# A nanobody against CutA, residue by residue

The starting design is a nanobody that sits with all three CDR loops against the divalent-cation tolerance protein CutA from Pseudomonadota. The structures and changes in binding described here are computed, not measured. Numbering runs sequentially along each chain and follows no antibody scheme.

Target: MSHSDSDIIIVFTTVDSVRDARSIARMLVEEGLAACVQIDQVRSVFEWDDVVDENLEFKMSIKTVSENFSVIEEKILEVHPYELPEIISIPVVHSYGPFADWVEQKCLNDDYSDNE

Starting nanobody: QVQLVESGGGLVQPGGSLRLSCAASGFSVSDTSFLYLGWFRQAPGQGLEAVAAILVRSGSTYYADSVKGRFTISRDNSKNTLYLQMNSLRAEDTAVYYCAAERKQGVAGEPPEVYWGQGTLVTVSS

The two are predicted to dock like this:
């Protein structure tokens, strides 16, 4: 029995309203694309149009499986309010086994992989 | 310069149909720098109500509960035009109808840029 298929990732994206963060989070969980989404308020510092600016944003930490990244990316791009949204992921190197199993169970979606 | 011009409003009897058009210029109705294209309406003495929307990237559509099954939003990329087909019209559909387009934000903290047409009056009366 292989345990190397624990390909859990965290996908990050960021919006500037809690309403948009909650709407995207609900969509991803209801469609079985993510097991859970955590929303944090953050202060972002970045350069845009040659000006360094600061804004409060809502960072979304999406617990999912690597197989879902492309579908999650497209679903986010469909509704994301930014012209250039952050959509990146990191691998989960180690995880508590029962939690990893729960994430995989919540993201088990054979119909989704066949349809897109 | 982004512009939206509505047409197709008028007087119609209950149960009738109208098709509203919204000619876009300064951008393509398929331009993914925009988030959605939509129709809003305002009845006399009422606030603004969202009627229907298309997400530009996917073409997915959304409708207010009051118009589901009766109204259809669509777009024609070759004519750069957004449409609202209104069937089974009722007196309560009487309103000024506005076309709108929301441009995506360049950065966090920017207010969304929403472009509006001038509106077209629809009157449903026997």
């Amino acid at each position: 029995m292989s345990h190397s298929d624990s390909d859990i990732i965290i996908v990050f994206t960021t919006v500037d309203s809690v309403r948009d963060a909650r709407s995207i989070a609900r969509m991803l969980v209801e469609e079985g694309l993510a097991a859970c989404v955590q929303i944090d308020q953050v202060r972002s510092v970045f350069e845009w149009d040659d000006v360094v600016d600061e804004n409060l944003e809502f960072k979304m930490s999406i617990k999912t499986v690597s197989e879902n990244f492309s579908v999650i990316e497209e679903k986010i791009l469909e509704v994301h309010p930014y012209e250039l949204p952050e959509i990146i992921s990191i691998p989960v190197v180690h995880s508590y086994g029962p939690f990893a199993d729960w994430v995989e169970q919540k993201c088990l979606n054979d119909d989704y992989s066949d349809n897109e | 310069q982004v512009q939206l011009v509505e047409s197709g409003g008028g007087l119609v009897q209950p149960g009738g149909s109208l098709r509203l058009s919204c000619a876009a210029s300064g951008f393509s109705v398929s331009d993914t720098s925009f988030l959605y294209l939509g129709w809003f309406r305002q009845a006399p003495g009422q606030g603004l109500e969202a009627v229907a929307a298309i997400l530009v990237r996917s073409g997915s559509t959304y409708y207010a509960d009051s118009v589901k099954g009766r109204f259809t939003i669509s777009r024609d990329n070759s004519k750069n035009t957004l449409y609202l087909q209104m069937n089974s019209l009722r007196a309560e559909d009487t309103a000024v109808y506005y076309c709108a387009a929301e441009r995506k934000q360049g950065v966090a903290g920017e207010p969304p840029e929403v472009y509006w047409g001038q509106g077209t009056l629809v009157t449903v009366s026997s």

CDR1 and CDR2 rest on a target helix. Binder L35 lies against target V79, binder L55 and S58 meet target E78, and binder R57 forms a salt bridge with target E74. CDR3 runs along the target's P81–E83 loop, pairing backbone with backbone, and also reaches target D16 and a strand surface bearing F46, W48, N55 and E57.

Each design is made from the best so far, the parent. Swapped residues always belong to the binder, and the partners they touch belong to CutA.

## CDR3 and the helix contacts

The first design combines A108->L and E110->N. The alanine rests on target N55 and E57, with a backbone hydrogen bond to N55, while the glutamate only grazes D16. In the parent, these swaps seem strongly unfavorable to predicted binding. No reliable pose emerges. Leucine may be too bulky for the alanine's place, though its effect cannot be separated from the asparagine's.

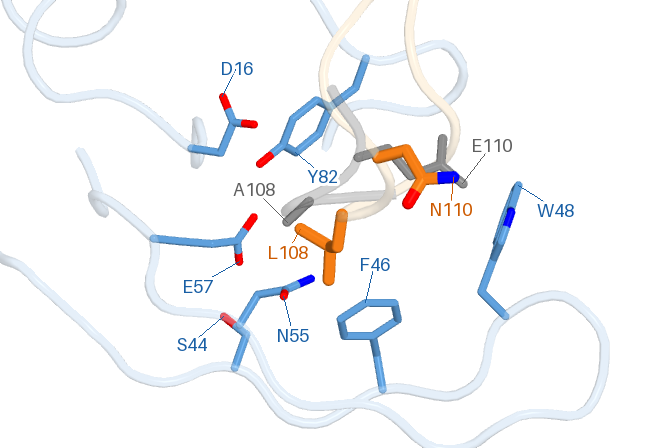
A108->L and E110->N near target D16, N55 and E57, with old side chains gray, new ones orange and target residues blue. Each close-up shows one of several predicted models, with close polar atoms joined by dashes; only those that persist from model to model count as bonds in the text.

Next come K104->T, Q105->A and V107->I. The lysine lies along target P81–E83, the glutamine hydrogen-bonds to D16 and pairs with that loop's backbone, and the valine covers F46 and W48. The variant's predicted grip loosens sharply, and its placement becomes uncertain. Shortening two neighboring side chains plausibly strips support from the loop pairing.

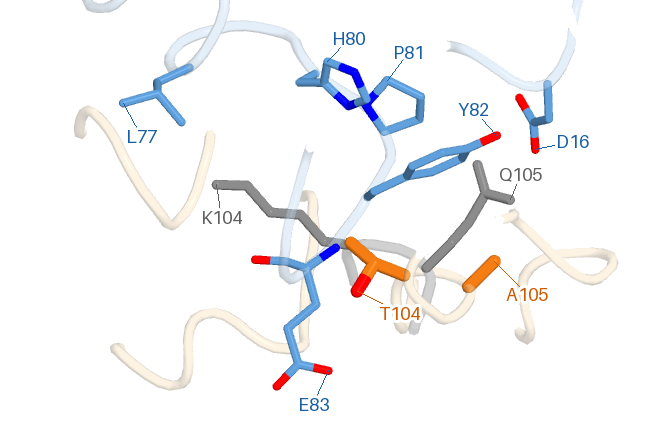
K104->T and Q105->A beside target D16, P81, Y82 and E83.

S33->Y and V107->Y replace a serine that brushes target E83 and the valine on F46 and W48. They yield a binder expected to grip about as firmly as the parent, which stays. Binder Y33 now leans on E83, but Y107 touches only W48, and binder A108 loses its packing against N55. Gains and losses may cancel.

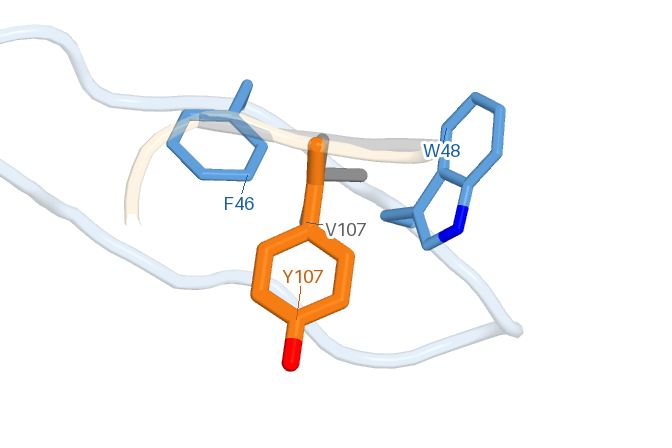
V107->Y at target F46 and W48.

R57->F and G106->S change the arginine that pairs with target E74 and lies across L77 and E78, along with a glycine just within reach of W48 and E83. The pair appears unfavorable to modelled binding. There is no dependable pose to inspect, but phenylalanine offers the E74 carboxylate no polar partner, which could account for the loss.

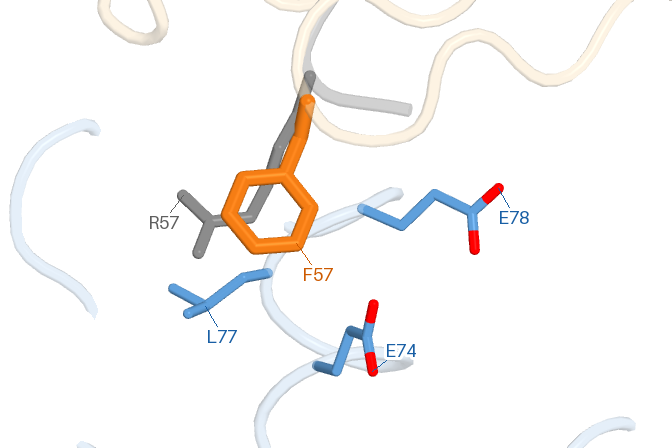
R57->F by target E74, L77 and E78.

Q105->R and V107->T alter the glutamine on target D16 and Y82 and the valine on the aromatic pair. The computed grip neither tightens nor loosens appreciably, and the parent is kept. Threonine, shaped much like valine, retains F46 and W48. Arginine keeps the backbone pairing and forms a salt bridge with D16, a gain perhaps offset by losing its Y82 packing and the hydrogen bond from binder G109 to D16.

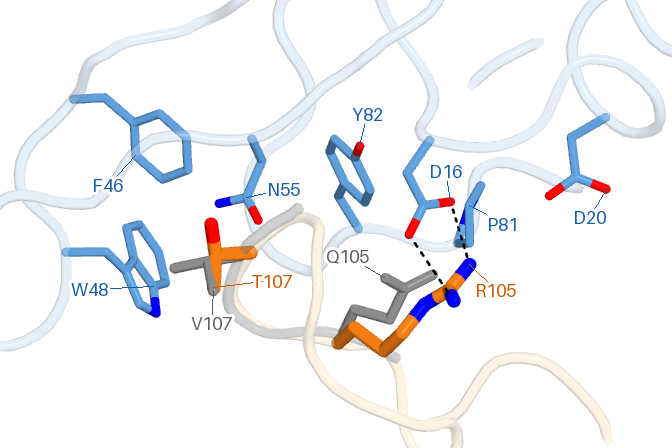
Q105->R and V107->T among target D16, F46, W48 and Y82.

## The end of the helix and the D16 loop

K104->R is a single swap of the lysine lying along target P81, Y82 and E83. It yields a binder predicted to grip more firmly, and this becomes the parent. Arginine preserves the packing and adds hydrogen bonds to the backbone of target L77 and H80. Carbonyls at the end of a helix often lack partners, and the broad guanidinium group probably serves them better than lysine's amine can.

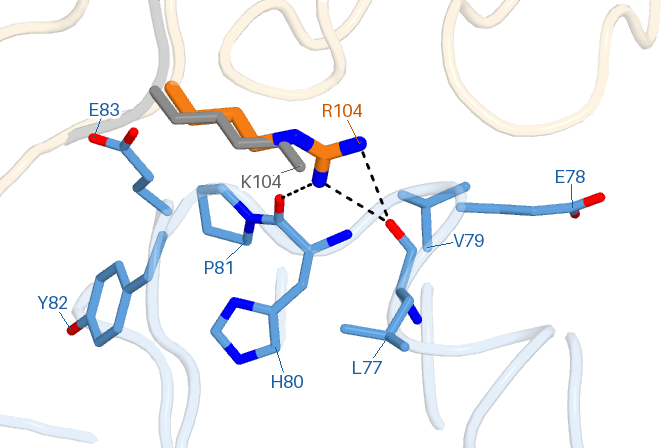
K104->R with target L77, H80 and the P81–E83 loop.

R57->L and G109->H replace the salt-bridge partner of target E74 and the glycine whose backbone bonds to D16. In the new parent, they look unfavorable to predicted binding. Histidine keeps the D16 bond, touches target N55 and L56, and hydrogen-bonds to the L56 backbone. Leucine, however, holds only L77, and binder A108 loses its bond to N55. The new contacts apparently do not repay those losses.

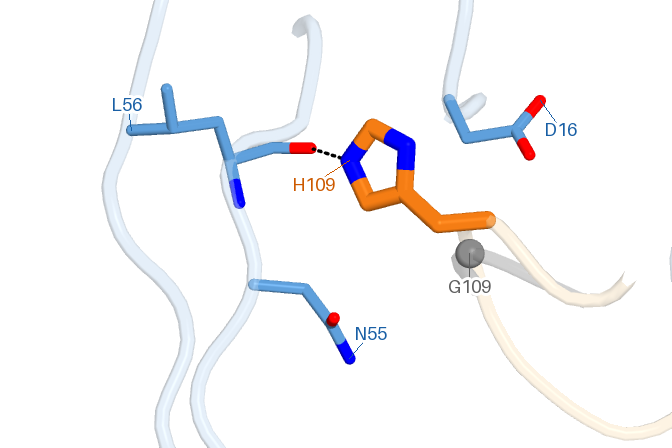
G109->H near target D16, N55 and L56.

S58->K, R104->T and G109->S change a serine that now hydrogen-bonds to target E78, the arginine at the helix end, and the glycine on D16. The modelled grip loosens greatly, with no settled pose. Threonine is presumably too short to reach the backbone groups that arginine holds, although either accompanying swap could contribute.

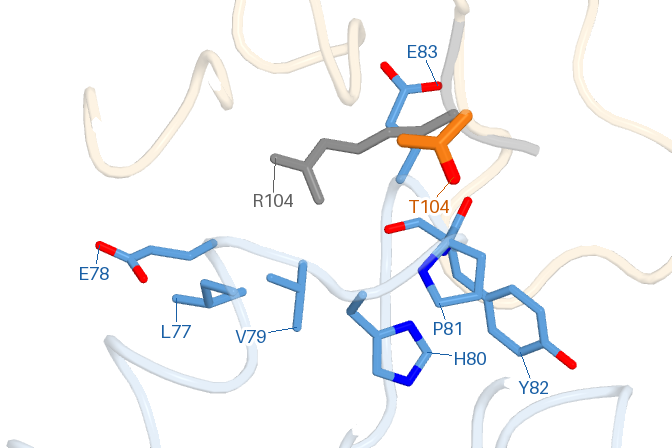
R104->T near target L77, H80 and P81, with the variant laid onto the parent's pose.

Another design joins L35->D, R104->K and G109->Y, at positions touching target V79, the helix end and D16, respectively. The result is a binder expected to hold far less firmly, and it cannot be placed with confidence. Returning to lysine probably gives up the earlier gain, and putting a carboxylate against nonpolar V79 may add a cost for shedding water.

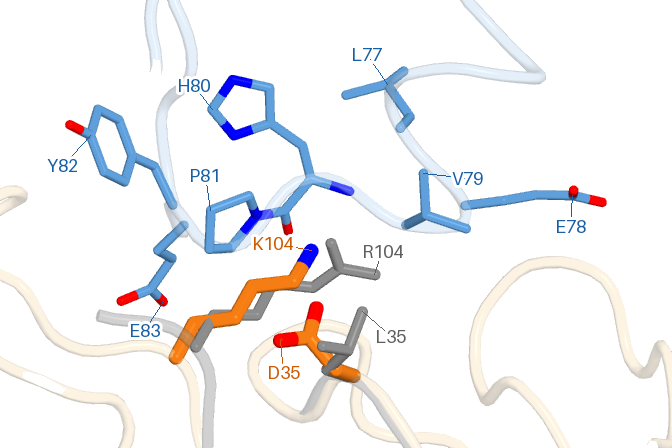
R104->K and L35->D, overlaid on the parent's pose, beside target L77–E83.

## The acidic residues and the aromatic patch

S60->R and Q105->K replace a serine at the fringe of target E78 and the glutamine hydrogen-bonded to D16. Together they seem favorable to predicted binding, and both pass into the parent. Lysine forms a salt bridge with D16 while keeping the Y82 packing and backbone pairing. Binder R60 sits near target K75, a like charge that offers no obvious benefit. The lysine is the more tempting explanation, since it adds charge pairing without the losses seen with arginine at 105, but neither swap is tested alone.

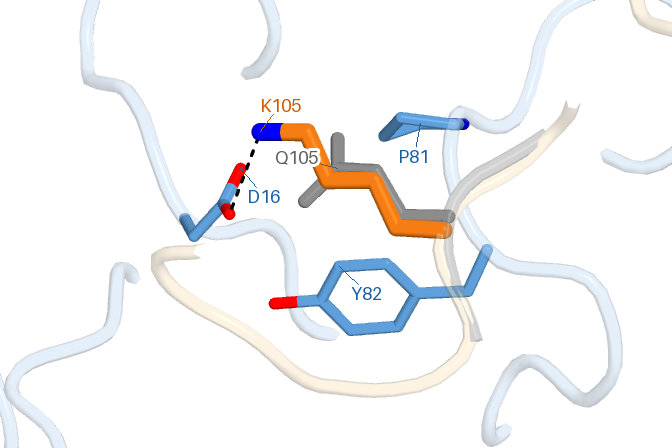
Q105->K with target D16, P81 and Y82.

S33->I and R60->K change the serine skimming target E83 and the arginine near K75. The predicted grip is essentially unchanged, so neither is kept. Isoleucine packs against E83, and binder R103 gains a salt bridge to the same residue, but binder L55 loses contact with E78. The like-charge approach to K75 persists, and the rearrangement looks like an even trade.

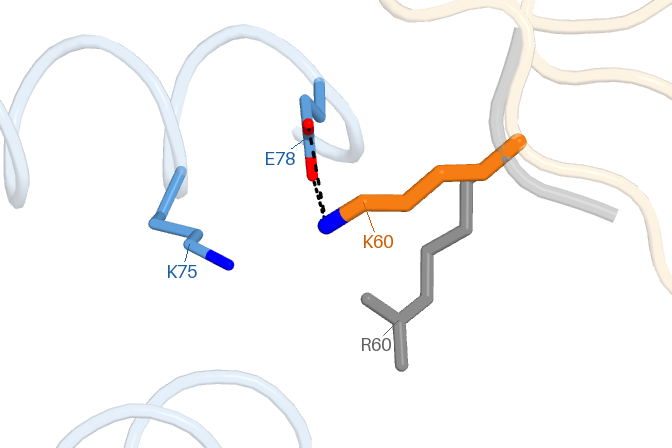
R60->K beside target K75 and E78.

R57->Y, G106->L and V107->R replace the arginine paired with target E74, the glycine that scarcely reaches W48, and the valine on F46 and W48. They yield a binder computed to grip more firmly, and all three are carried forward. Tyrosine hydrogen-bonds to E74 while lying across E74, L77 and E78. Leucine fills space against W48 and E83, the new arginine retains W48, and binder S33 settles against E83.

Tyrosine's hydroxyl may supply the polar contact that phenylalanine and leucine lack at 57, while a side chain at 106 probably buries surface that glycine leaves open. How the benefit divides among the three swaps is unknown.

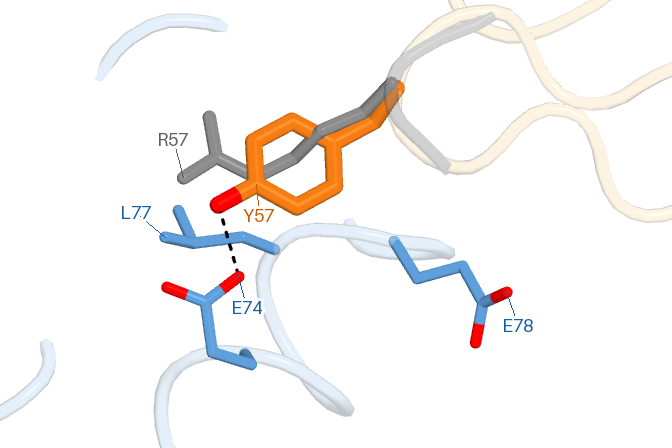
R57->Y against target E74, L77 and E78.

## The helix face and the flanks of CDR3

L55->D, K105->R and G109->H alter the leucine against target E78 and the lysine and glycine that hold D16. The combination appears highly unfavorable to modelled binding and gives no trustworthy pose. The arginine and histidine have each appeared in designs that kept a pose, so suspicion falls on the aspartate, which E78 would likely repel. Crowding around D16 is also possible.

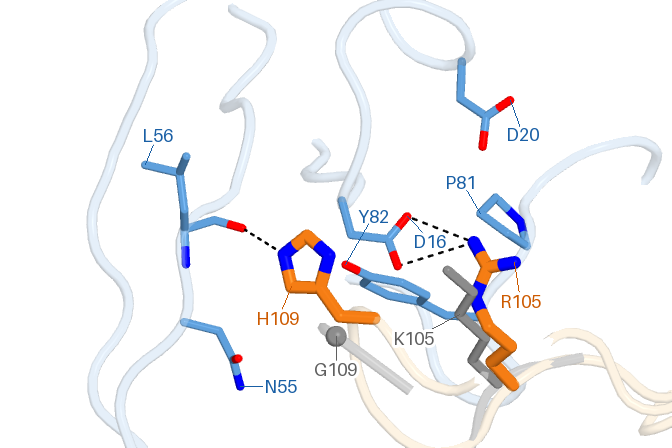
K105->R and G109->H around target D16, N55, L56 and Y82.

L35->K comes with A108->L and E110->N. The parent's leucine touches target V79, its alanine nestles against N55, E57 and Y82, and its glutamate brushes D16. The predicted grip loosens markedly. Lysine stays on V79 and bonds to its backbone, while asparagine finds no steady partner.

Binder L108 gives up the N55 hydrogen bond and moves onto F46 and W48, and binder R107 leaves W48 for E57 and Y82. Packing on target P81 passes from binder R104 to K105, and binder Y57 loses its bond to E74. This reshuffling suggests that CDR3 cannot hold a leucine at 108 in its original arrangement, which would fit the first design too.

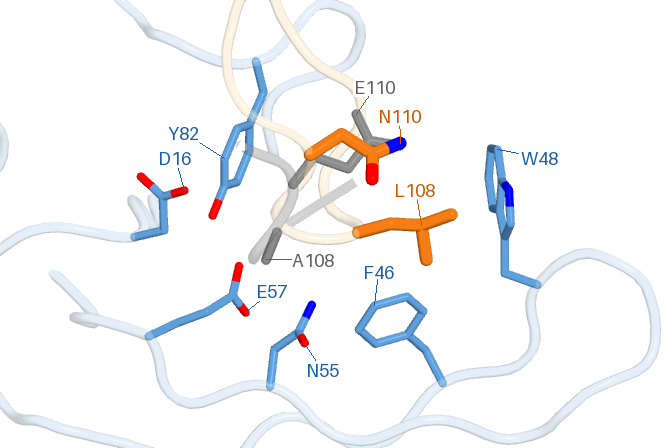
A108->L and E110->N among target F46, W48, N55 and E57.

R104->Y, K105->F and A108->Y put rings in place of the residues holding the target's helix end, D16 and N55. They yield a binder expected to grip much less firmly, with no convincing placement. The rings probably cannot reproduce arginine's hydrogen bonds or lysine's salt bridge, and tyrosine may crowd the alanine's site.

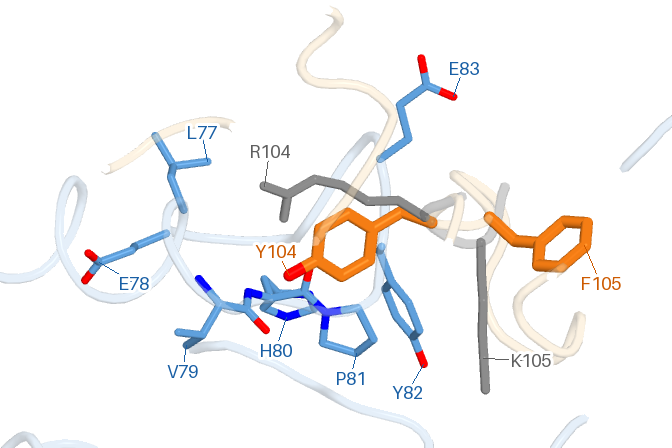
R104->Y and K105->F near target H80–E83, with the variant set on the parent's pose.

S33->Y, L35->H and S58->R change the residues touching target E83, V79 and E78, respectively. They seem strongly unfavorable to computed binding. Tyrosine keeps E83, and histidine keeps V79 while adding a bond to its backbone. Arginine abandons the serine's partner E78 for a salt bridge with E74, and binder Y57 loses its hydrogen bond there. Competition for E74 may matter, but the contacts do not explain so large a drop.

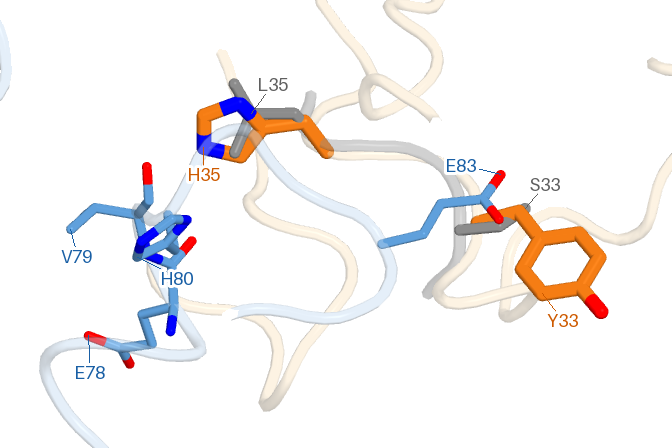
L35->H and S33->Y beside target V79, H80 and E83.

R60->D and K105->F replace an arginine that, in this parent, pairs with target E78 while remaining near K75, and the lysine paired with D16. The modelled grip slackens severely, and the pose is unresolved. The likely cost is the loss of charge pairing at both sites, compounded by placing an acid near E78.

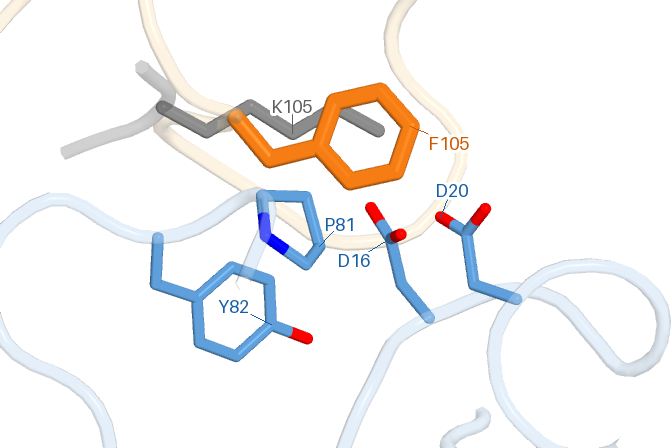
K105->F, superimposed on the parent's pose, near target D16, P81 and Y82.

S58->H, R104->W and G109->Y enlarge the serine bonded to target E78, the arginine bonded to the L77 and H80 backbone, and the glycine on D16. The resulting binder is predicted to hold far less firmly and finds no clear pose. Tryptophan probably cannot match arginine's spread of hydrogen-bond donors, and the other two rings may not fit where small residues sit.

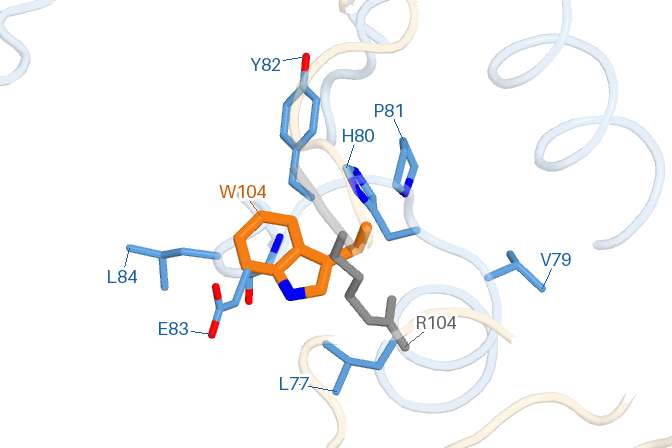
R104->W near target L77, H80, P81 and Y82, with the variant placed on the parent's pose.

## What CutA asks of a binder

The best design overall carries R57->Y, S60->R, K104->R, Q105->K, G106->L and V107->R. Its predicted binding is far better than that of the starting nanobody, and its interface is modelled with confidence.

Final nanobody: QVQLVESGGGLVQPGGSLRLSCAASGFSVSDTSFLYLGWFRQAPGQGLEAVAAILVYSGRTYYADSVKGRFTISRDNSKNTLYLQMNSLRAEDTAVYYCAAERRKLRAGEPPEVYWGQGTLVTVSS

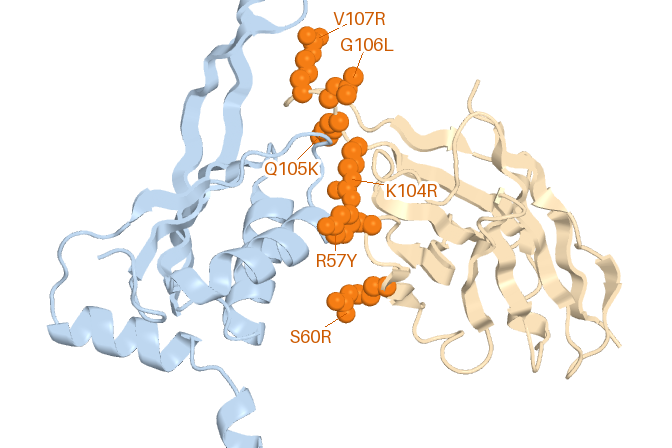
The whole final complex, with the target pale blue, the binder pale orange and side chains that differ from the start as orange spheres.

The predictions favor a CDR3 anchored by two long, basic side chains. Arginine at 104, the only improvement isolated by a single swap, reaches the backbone of target L77 and H80. Lysine at 105 pairs with target D16 while its backbone binds P81 and E83. Beside them, leucine at 106 suits target W48, and position 107 tolerates varied side chains against the same ring. Alanine at 108 and glycine at 109 are best left small, preserving their backbone bonds to target N55 and D16.

Along the helix, the predictions favor a residue at 57 that both packs and offers target E74 a polar partner, as tyrosine and arginine do. They also support leucines at 35 and 55, serine at 58 and a basic residue at 60. The changes to avoid, judging from swaps made in combination, are acids at binder 35, 55 or 60, short or aromatic residues at 104 and 105, and added bulk at 58, 108 or 109. New contacts are not enough in themselves: the favored designs add them while keeping the existing backbone hydrogen bonds intact.